Engineer: An arginine on a helix of our target, an Hpt domain-containing protein, sits in the middle of the site this antibody Fv covers.

The target sequence is: MNRKFKYVKLSYLKELSEESNDFIAEMINIFIRQVPVYITNMNKYLKDRNYEALNREAHTAKSSAMVFNMEETAEILKEIELTANDNNRNSISALISKAGNELNLACRELTDYLSEITNS

The starting Fv is: VH: QVQLQESGAELMKPGASVKLSCKTSGYDFEKYFIEWLKQRPGHGLEWVGEINELYDFVKYNEKFKGRATFTADTSSNMAYMQLSSLTTEDSAIYYCARLSVEQYFAMDYWGQGTSVTVSS VL: DIVMTQSPSSLSVSAGEKVTLSCKSSQSLYLSFLGINFLAWYQQKPGQAPKLLIYGASNRASGVPDRFTGSGSGTDFTLTISSVQAEDLAVYYCQNTYPIHFTFGAGTKLELK

Structure prediction before any mutation:
Amino acid sequence: MNRKFKYVKLSYLKELSEESNDFIAEMINIFIRQVPVYITNMNKYLKDRNYEALNREAHTAKSSAMVFNMEETAEILKEIELTANDNNRNSISALISKAGNELNLACRELTDYLSEITNS
Amino acid sequence: QVQLQESGAELMKPGASVKLSCKTSGYDFEKYFIEWLKQRPGHGLEWVGEINELYDFVKYNEKFKGRATFTADTSSNMAYMQLSSLTTEDSAIYYCARLSVEQYFAMDYWGQGTSVTVSS
Amino acid sequence: DIVMTQSPSSLSVSAGEKVTLSCKSSQSLYLSFLGINFLAWYQQKPGQAPKLLIYGASNRASGVPDRFTGSGSGTDFTLTISSVQAEDLAVYYCQNTYPIHFTFGAGTKLELK
């Protein structure tokens, strides 16, 4: 259970769950299903110039990332949420790509961890 | 225009294996989980399991573990379920469905169902 | 497994009547961290696949008429049809939508007198 993560920290969830693997597994299962949709929606909303929806999606993705202590990723998502407009679309697109890559790599780490804690 | 189209009815003998298909269209196949369900008169709906190719993720209901195998082909937007060692209790309608993250993991689109009949 | 218990098992009513269907779960489906009740309702007409009606206990899916209302939280949930129409003849299923724990109730069959 002492896997070294590059993108996530489980300390918050372990403390919250009193080390319950069932709760941690539930939160991981929710997250890995959410992330691909967050990335798809943010890209779609940027393409459509729908900044209200983009801001809501980035906010939700940020909240989810914070559950796993992804502080740097959360700062990227916060910048998308607070600054996206018609004048910075290329910059925002790059931020979505960077956050998306980090979120996907976190999901791969968490999927591997999930199989470790459910193979008892 | 999300659509899931399932393969045709199957008549099988006990002990055989069957492979059911689910062709999807109208959305990004790789981004969503596909759920498999069994519906037998008198037993309602039962979750068989799920697959997502983005993270090489499969999960089986314990009742079907060892007998059910999920595969997918992202290039053709196809998901497959193989069920082995068939018995008459496997006679049912089998559905594939898409998992909706936006609708809090409800199954928002369903295939039309594949009838499998196992008789000696 | 989370057991989903629906009542009644069947119901016969006149067109225009108000109908209330019950769904109870053996464990809370409310995740306070997200503020979500992981509960869905489906309508299944004869010979058809299930159709999503309600998600998150109280949200109508796209295209679902206003006469369908979901309510409840935690372990006790209700589907209300305010004025039953002939096209509402179906079996109604509730479902626990927690990932990997998906379980369904046995269904409530709605018939018109």

How do they meet?

Analyst: Every structure and binding effect here is a model prediction, and none should be taken as an experimental result. Numbering is sequential along each chain, with antibody residues marked heavy or light. That arginine, target R33, forms a salt bridge with heavy E50 amid nonpolar side chains. The heavy loops also reach target P36, V37 and R108, while the light loops cover target M27, N29 and I30. Each step is compared with the reference, the best design so far.

Engineer: What happens with heavy V101H and light H101V together?

Analyst: The pair ranks far lower, so the start remains the reference. Heavy V101, in CDR-H3, rests against target R33, Q34 and V37, whereas light H101, in CDR-L3, has no consistent contact. The variant has no reliable pose. A larger, more polar histidine may fit the valine's space poorly, but either mutation could be responsible.

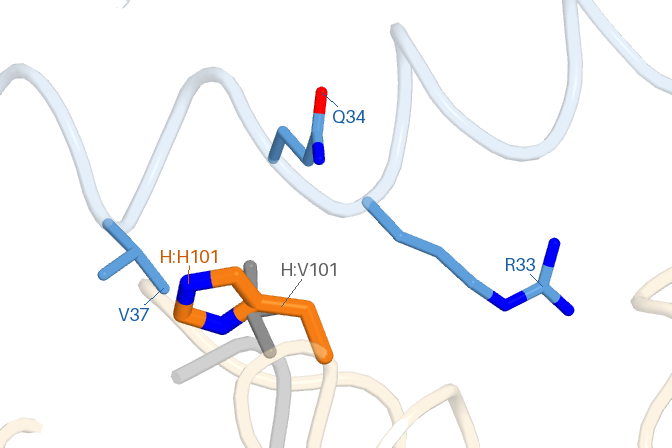
Heavy V101H beside target R33, Q34 and V37, with the old side chain gray, the new one orange and the target residues blue. Throughout, dashed lines are the polar contacts of just the one model drawn; the discussion ignores those that don't recur across predictions.

Engineer: How about light F33L, in CDR-L1?

Analyst: It ranks about level and is not kept. The phenylalanine touches target M27 and V67, and leucine touches these along with L16. This hydrophobic patch apparently has no need for an aromatic ring.

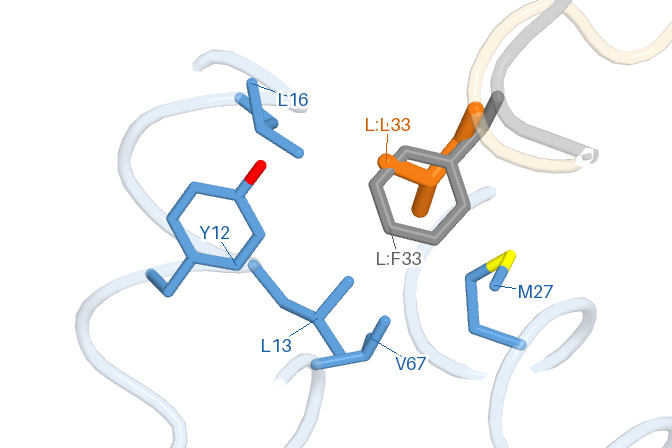
Light F33L with target Y12, L13, L16, M27 and V67.

Engineer: And heavy N52L, in CDR-H2?

Analyst: That ranks higher and becomes the reference. The asparagine has no steady partner, and leucine only grazes target I32. Elsewhere, heavy K31 gains a hydrogen bond to target T40, while heavy F57 leaves target I32. A nonpolar residue may suit these surroundings, though so faint a contact explains little.

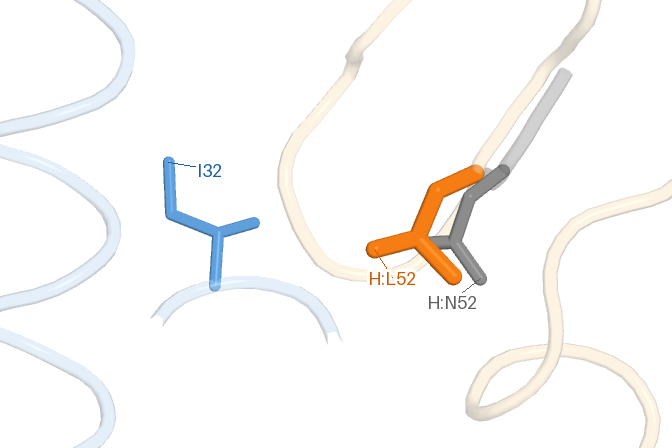
Heavy N52L next to target I32.

Engineer: What does heavy L54I with light F33L do?

Analyst: The combination ranks higher, and both carry forward. In CDR-H2, isoleucine keeps the leucine's contact with target P36 and its backbone hydrogen bond to R108. Light L33 holds target L16 and M27 but gives up V67. Heavy Y55 now leans on target R108, and heavy F57 returns to target I32. Since light F33L was neutral earlier, the isoleucine may be settling its loop, but it is never tried alone.

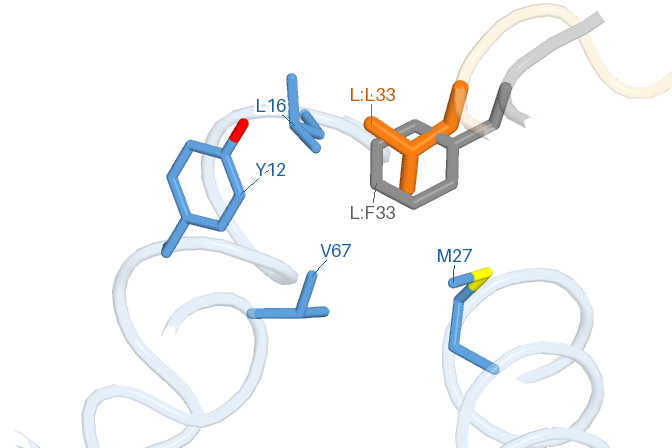
Light F33L with target Y12, L16, M27 and V67.

Engineer: How do heavy Y32W, heavy E50Y and light Y98A fare?

Analyst: They rank far lower and are dropped. Heavy W32, in CDR-H1, loses the tyrosine's contact with target V37. Heavy Y50, in CDR-H2, lies against target R33 without a charge to pair with it, although heavy E35 picks up a salt bridge there. Light A98, in CDR-L3, cannot make the tyrosine's hydrogen bond to target E26. Heavy I54 also loses its bond to target R108, and with losses so scattered, no single mutation can be blamed.

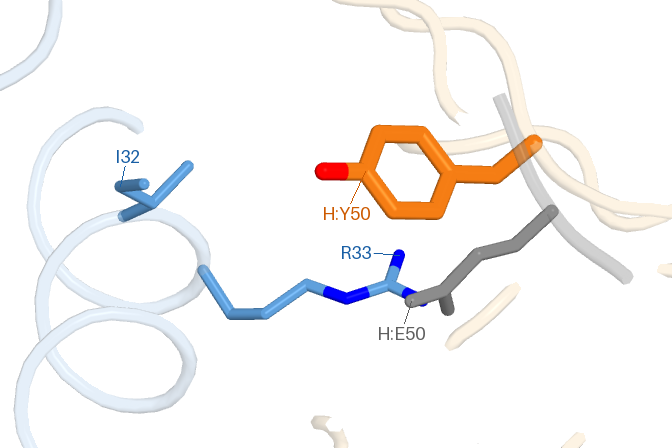
Heavy E50Y beside target I32 and R33.

Engineer: What about heavy Y55G with heavy E102S?

Analyst: This step ranks far lower, leaving the reference unchanged. Heavy Y55, in CDR-H2, nestles among target I32, P36, N104, C107 and R108 and hydrogen-bonds to N104. Heavy E102, in CDR-H3, merely brushes target V37 and N41. The variant cannot be placed with confidence, but removing the tyrosine's whole side chain seems the likelier cause.

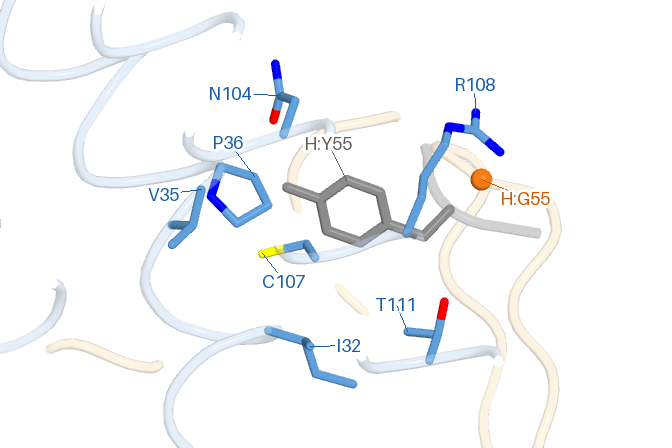
Heavy Y55G, laid onto the earlier design's pose, with target I32, P36, N104, C107 and R108.

Engineer: Where does heavy F105D land?

Analyst: It ranks far lower and is discarded. This CDR-H3 phenylalanine lies against target I30 and R33. Aspartate trades that packing for a salt bridge with R33, while light L33 regains target V67. The charge pair probably cannot repay the lost hydrophobic cover and the cost of taking a carboxylate out of water.

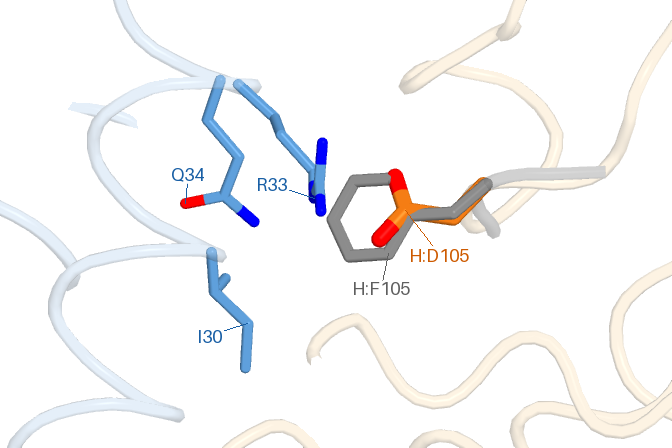
Heavy F105D with target I30, R33 and Q34.

Engineer: And heavy K31V, in CDR-H1?

Analyst: Valine ranks higher, giving a new reference. Like the lysine, it contacts target P36. Heavy F105 adds target Q34 and light L33 adds target V67, while heavy V101 loses target R33. A compact nonpolar side chain plausibly suits the proline ring better than a long, charged one.

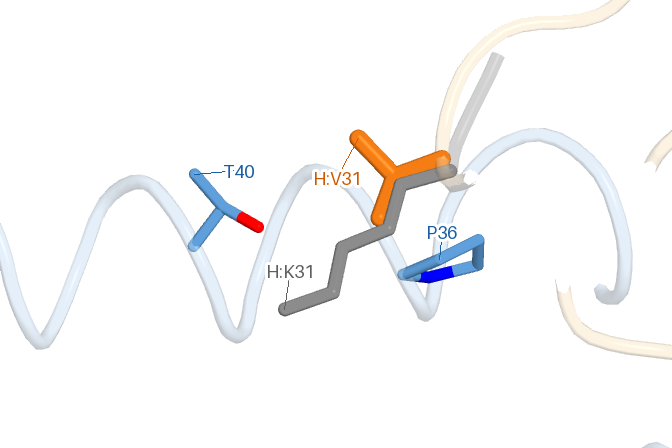
Heavy K31V near target P36 and T40.

Engineer: What comes of heavy F33P, in the same loop?

Analyst: The ranking hardly moves, so the reference stays. Phenylalanine contacts target I32 and R33, and proline keeps only R33. Among other shifts, heavy L52 and V101 close in on that arginine as heavy L99 leaves it, so the neighbours may compensate for the missing aromatic ring.

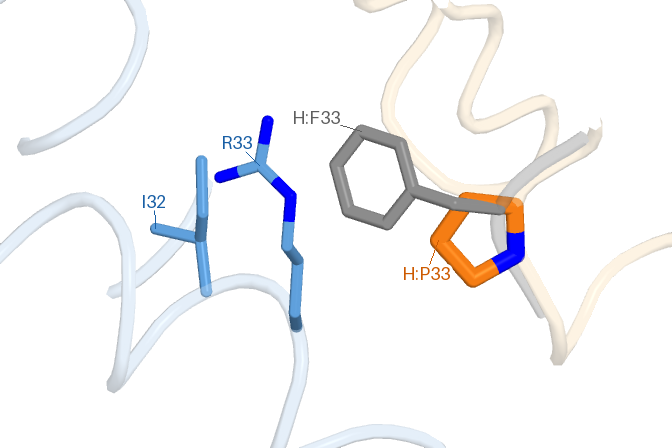
Heavy F33P beside target I32 and R33.

Engineer: How does heavy E50Y do alongside heavy V101N?

Analyst: Together they rank far lower, and neither is kept. There is no dependable pose, so I can only reason from what is removed: the glutamate's salt bridge to target R33 and the valine's packing against target Q34 and V37. Both positions also changed in earlier steps that fell steeply, which suggests they matter without isolating either.

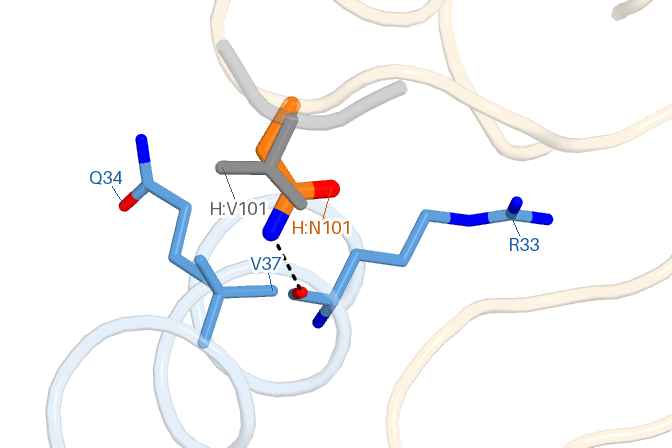
Heavy V101N with target R33, Q34 and V37.

Engineer: What is the effect of heavy Y55M?

Analyst: Methionine ranks far lower, so tyrosine stays. Of the tyrosine's target contacts only C107 survives, and the hydrogen bond to N104 is gone. Heavy F57 also loses target L114. Hydrophobicity alone seems insufficient where a broad ring with a hydroxyl can span two helical stretches.

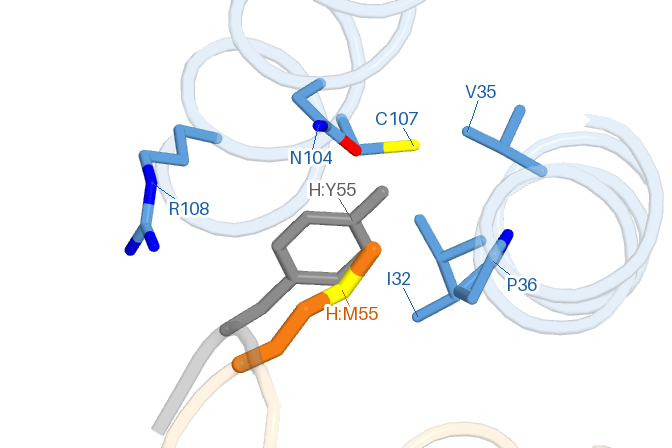
Heavy Y55M among target I32, P36, N104, C107 and R108.

Engineer: How about heavy Q103L, light Y98S and light I100R?

Analyst: That set ranks lower and is left behind. Heavy position 103, in CDR-H3, makes no lasting contact with either side chain. In CDR-L3, light S98 loses the hydrogen bond to target E26 and scarcely reaches it. Light R100 touches only target E26, where isoleucine also meets A25 and N29, and forms no salt bridge despite the opposite charges. Thinner contact along this helix may be the cost, but the mutations are not separated.

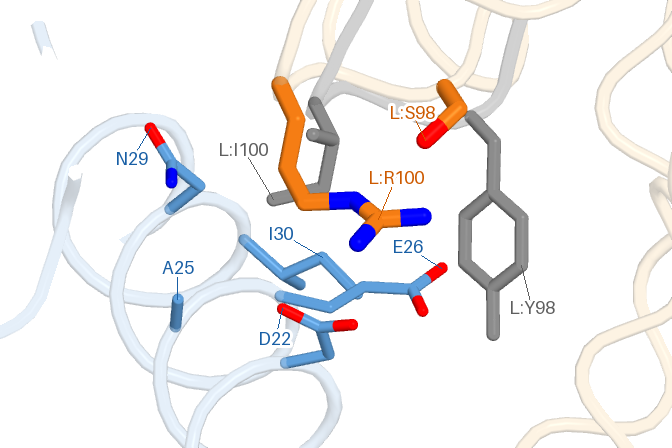
Light I100R and Y98S with target D22, A25, E26, N29 and I30.

Engineer: And heavy F33V with heavy E102F?

Analyst: The reference holds, as this pair ranks far lower. Heavy V33 loses target I32 and only skims R33. Heavy F102 settles against target V37 and N41, where glutamate just grazes N41. Across the interface, light Y98 loses its bond to target E26 and light L33 leaves target V67. Proline is tolerated at heavy 33, so losing that aromatic ring is an incomplete explanation. The added bulk at heavy 102 might shift the fit.

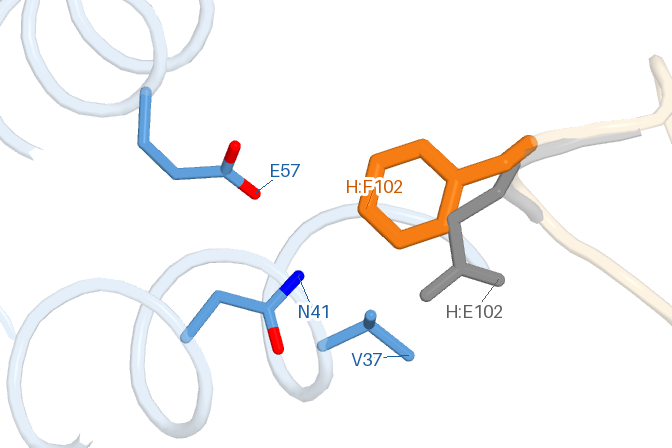
Heavy E102F near target V37, N41 and E57.

Engineer: What does heavy Y55A give?

Analyst: It ranks far lower and is not retained. No trustworthy pose emerges, but a methyl group can hardly reach from target I32 and P36 across to C107 and R108, and it cannot hydrogen-bond to N104. Together with methionine, this points to the tyrosine itself as important.

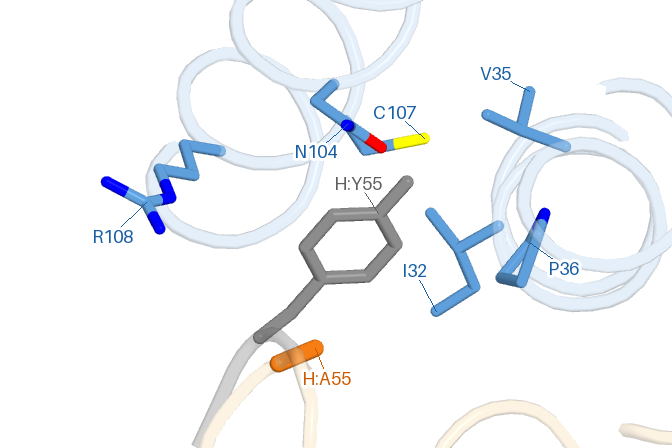
Heavy Y55A among target I32, P36, N104, C107 and R108.

Engineer: What happens with heavy F33P, light Y98D and light I100T?

Analyst: The trio ranks higher and becomes the reference. Heavy P33 keeps target R33 and loses I32. Light D98 still touches target E26, but replaces a hydrogen bond with a close approach of like charges. Light T100 only brushes target E26 and N29, where isoleucine packs more fully. Meanwhile, heavy K59 gains a hydrogen bond to target N29, heavy V31 reaches target V37, and heavy V101 regains target R33. Proline alone was neutral, so the light mutations probably contribute, but the contacts do not clearly explain the gain.

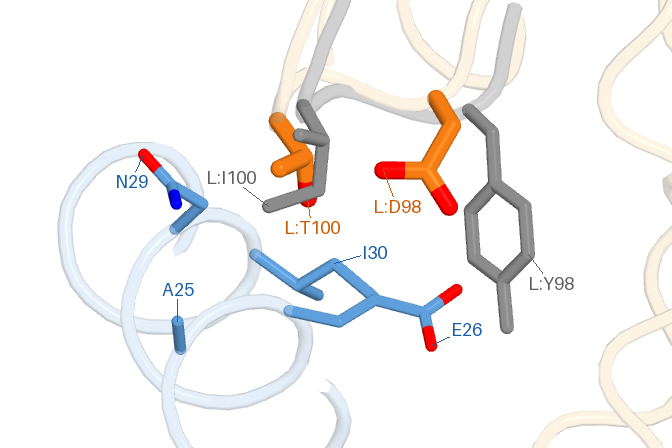
Light I100T and Y98D with target A25, E26, N29 and I30.

Engineer: And light D98S?

Analyst: It ranks about the same, so aspartate stays. Serine removes the like-charge pairing and hardly touches target E26, while heavy K59 loses its bond to target N29. These effects may cancel, or both may be minor.

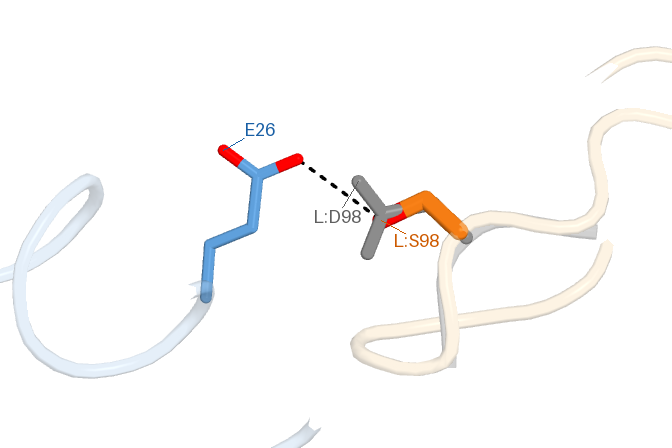
Light D98S beside target E26.

Engineer: Which design is best overall?

Analyst: The one carrying heavy K31V, F33P, N52L and L54I with light F33L, Y98D and I100T. It ranks far higher than the start, and its interface is predicted with confidence.

Its sequence is: VH: QVQLQESGAELMKPGASVKLSCKTSGYDFEVYPIEWLKQRPGHGLEWVGEILEIYDFVKYNEKFKGRATFTADTSSNMAYMQLSSLTTEDSAIYYCARLSVEQYFAMDYWGQGTSVTVSS VL: DIVMTQSPSSLSVSAGEKVTLSCKSSQSLYLSLLGINFLAWYQQKPGQAPKLLIYGASNRASGVPDRFTGSGSGTDFTLTISSVQAEDLAVYYCQNTDPTHFTFGAGTKLELK

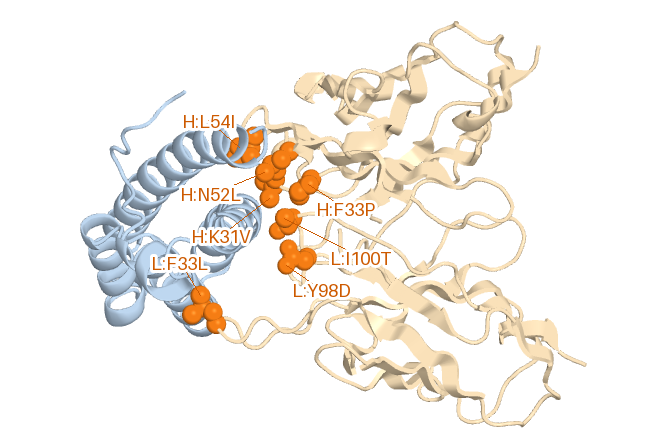
The whole final complex, with the target pale blue, the binder pale orange and the side chains that differ from the start as orange spheres.

Engineer: So what does this target want from a binder?

Analyst: The predictions most clearly favor tyrosine at heavy 55, reaching from target P36 to C107 and R108 and bonding to N104, and phenylalanine over aspartate at heavy 105, covering target I30 and R33. They also favor keeping heavy E50 as the partner for target R33 and the small, nonpolar heavy V101 beside it, though that evidence comes only from combined mutations.

Around this core, aliphatic residues are preferred at heavy 31 and 52, and probably isoleucine at heavy 54. Light 33 can cover target M27 with leucine or phenylalanine, heavy 33 accepts proline, and light 98 does equally well with aspartate or serine. For predicted binding, avoid giving up the heavy Y55 ring, be wary of polar replacements for heavy V101, and do not trade the hydrophobic cover of heavy F105 for another salt bridge to the arginine.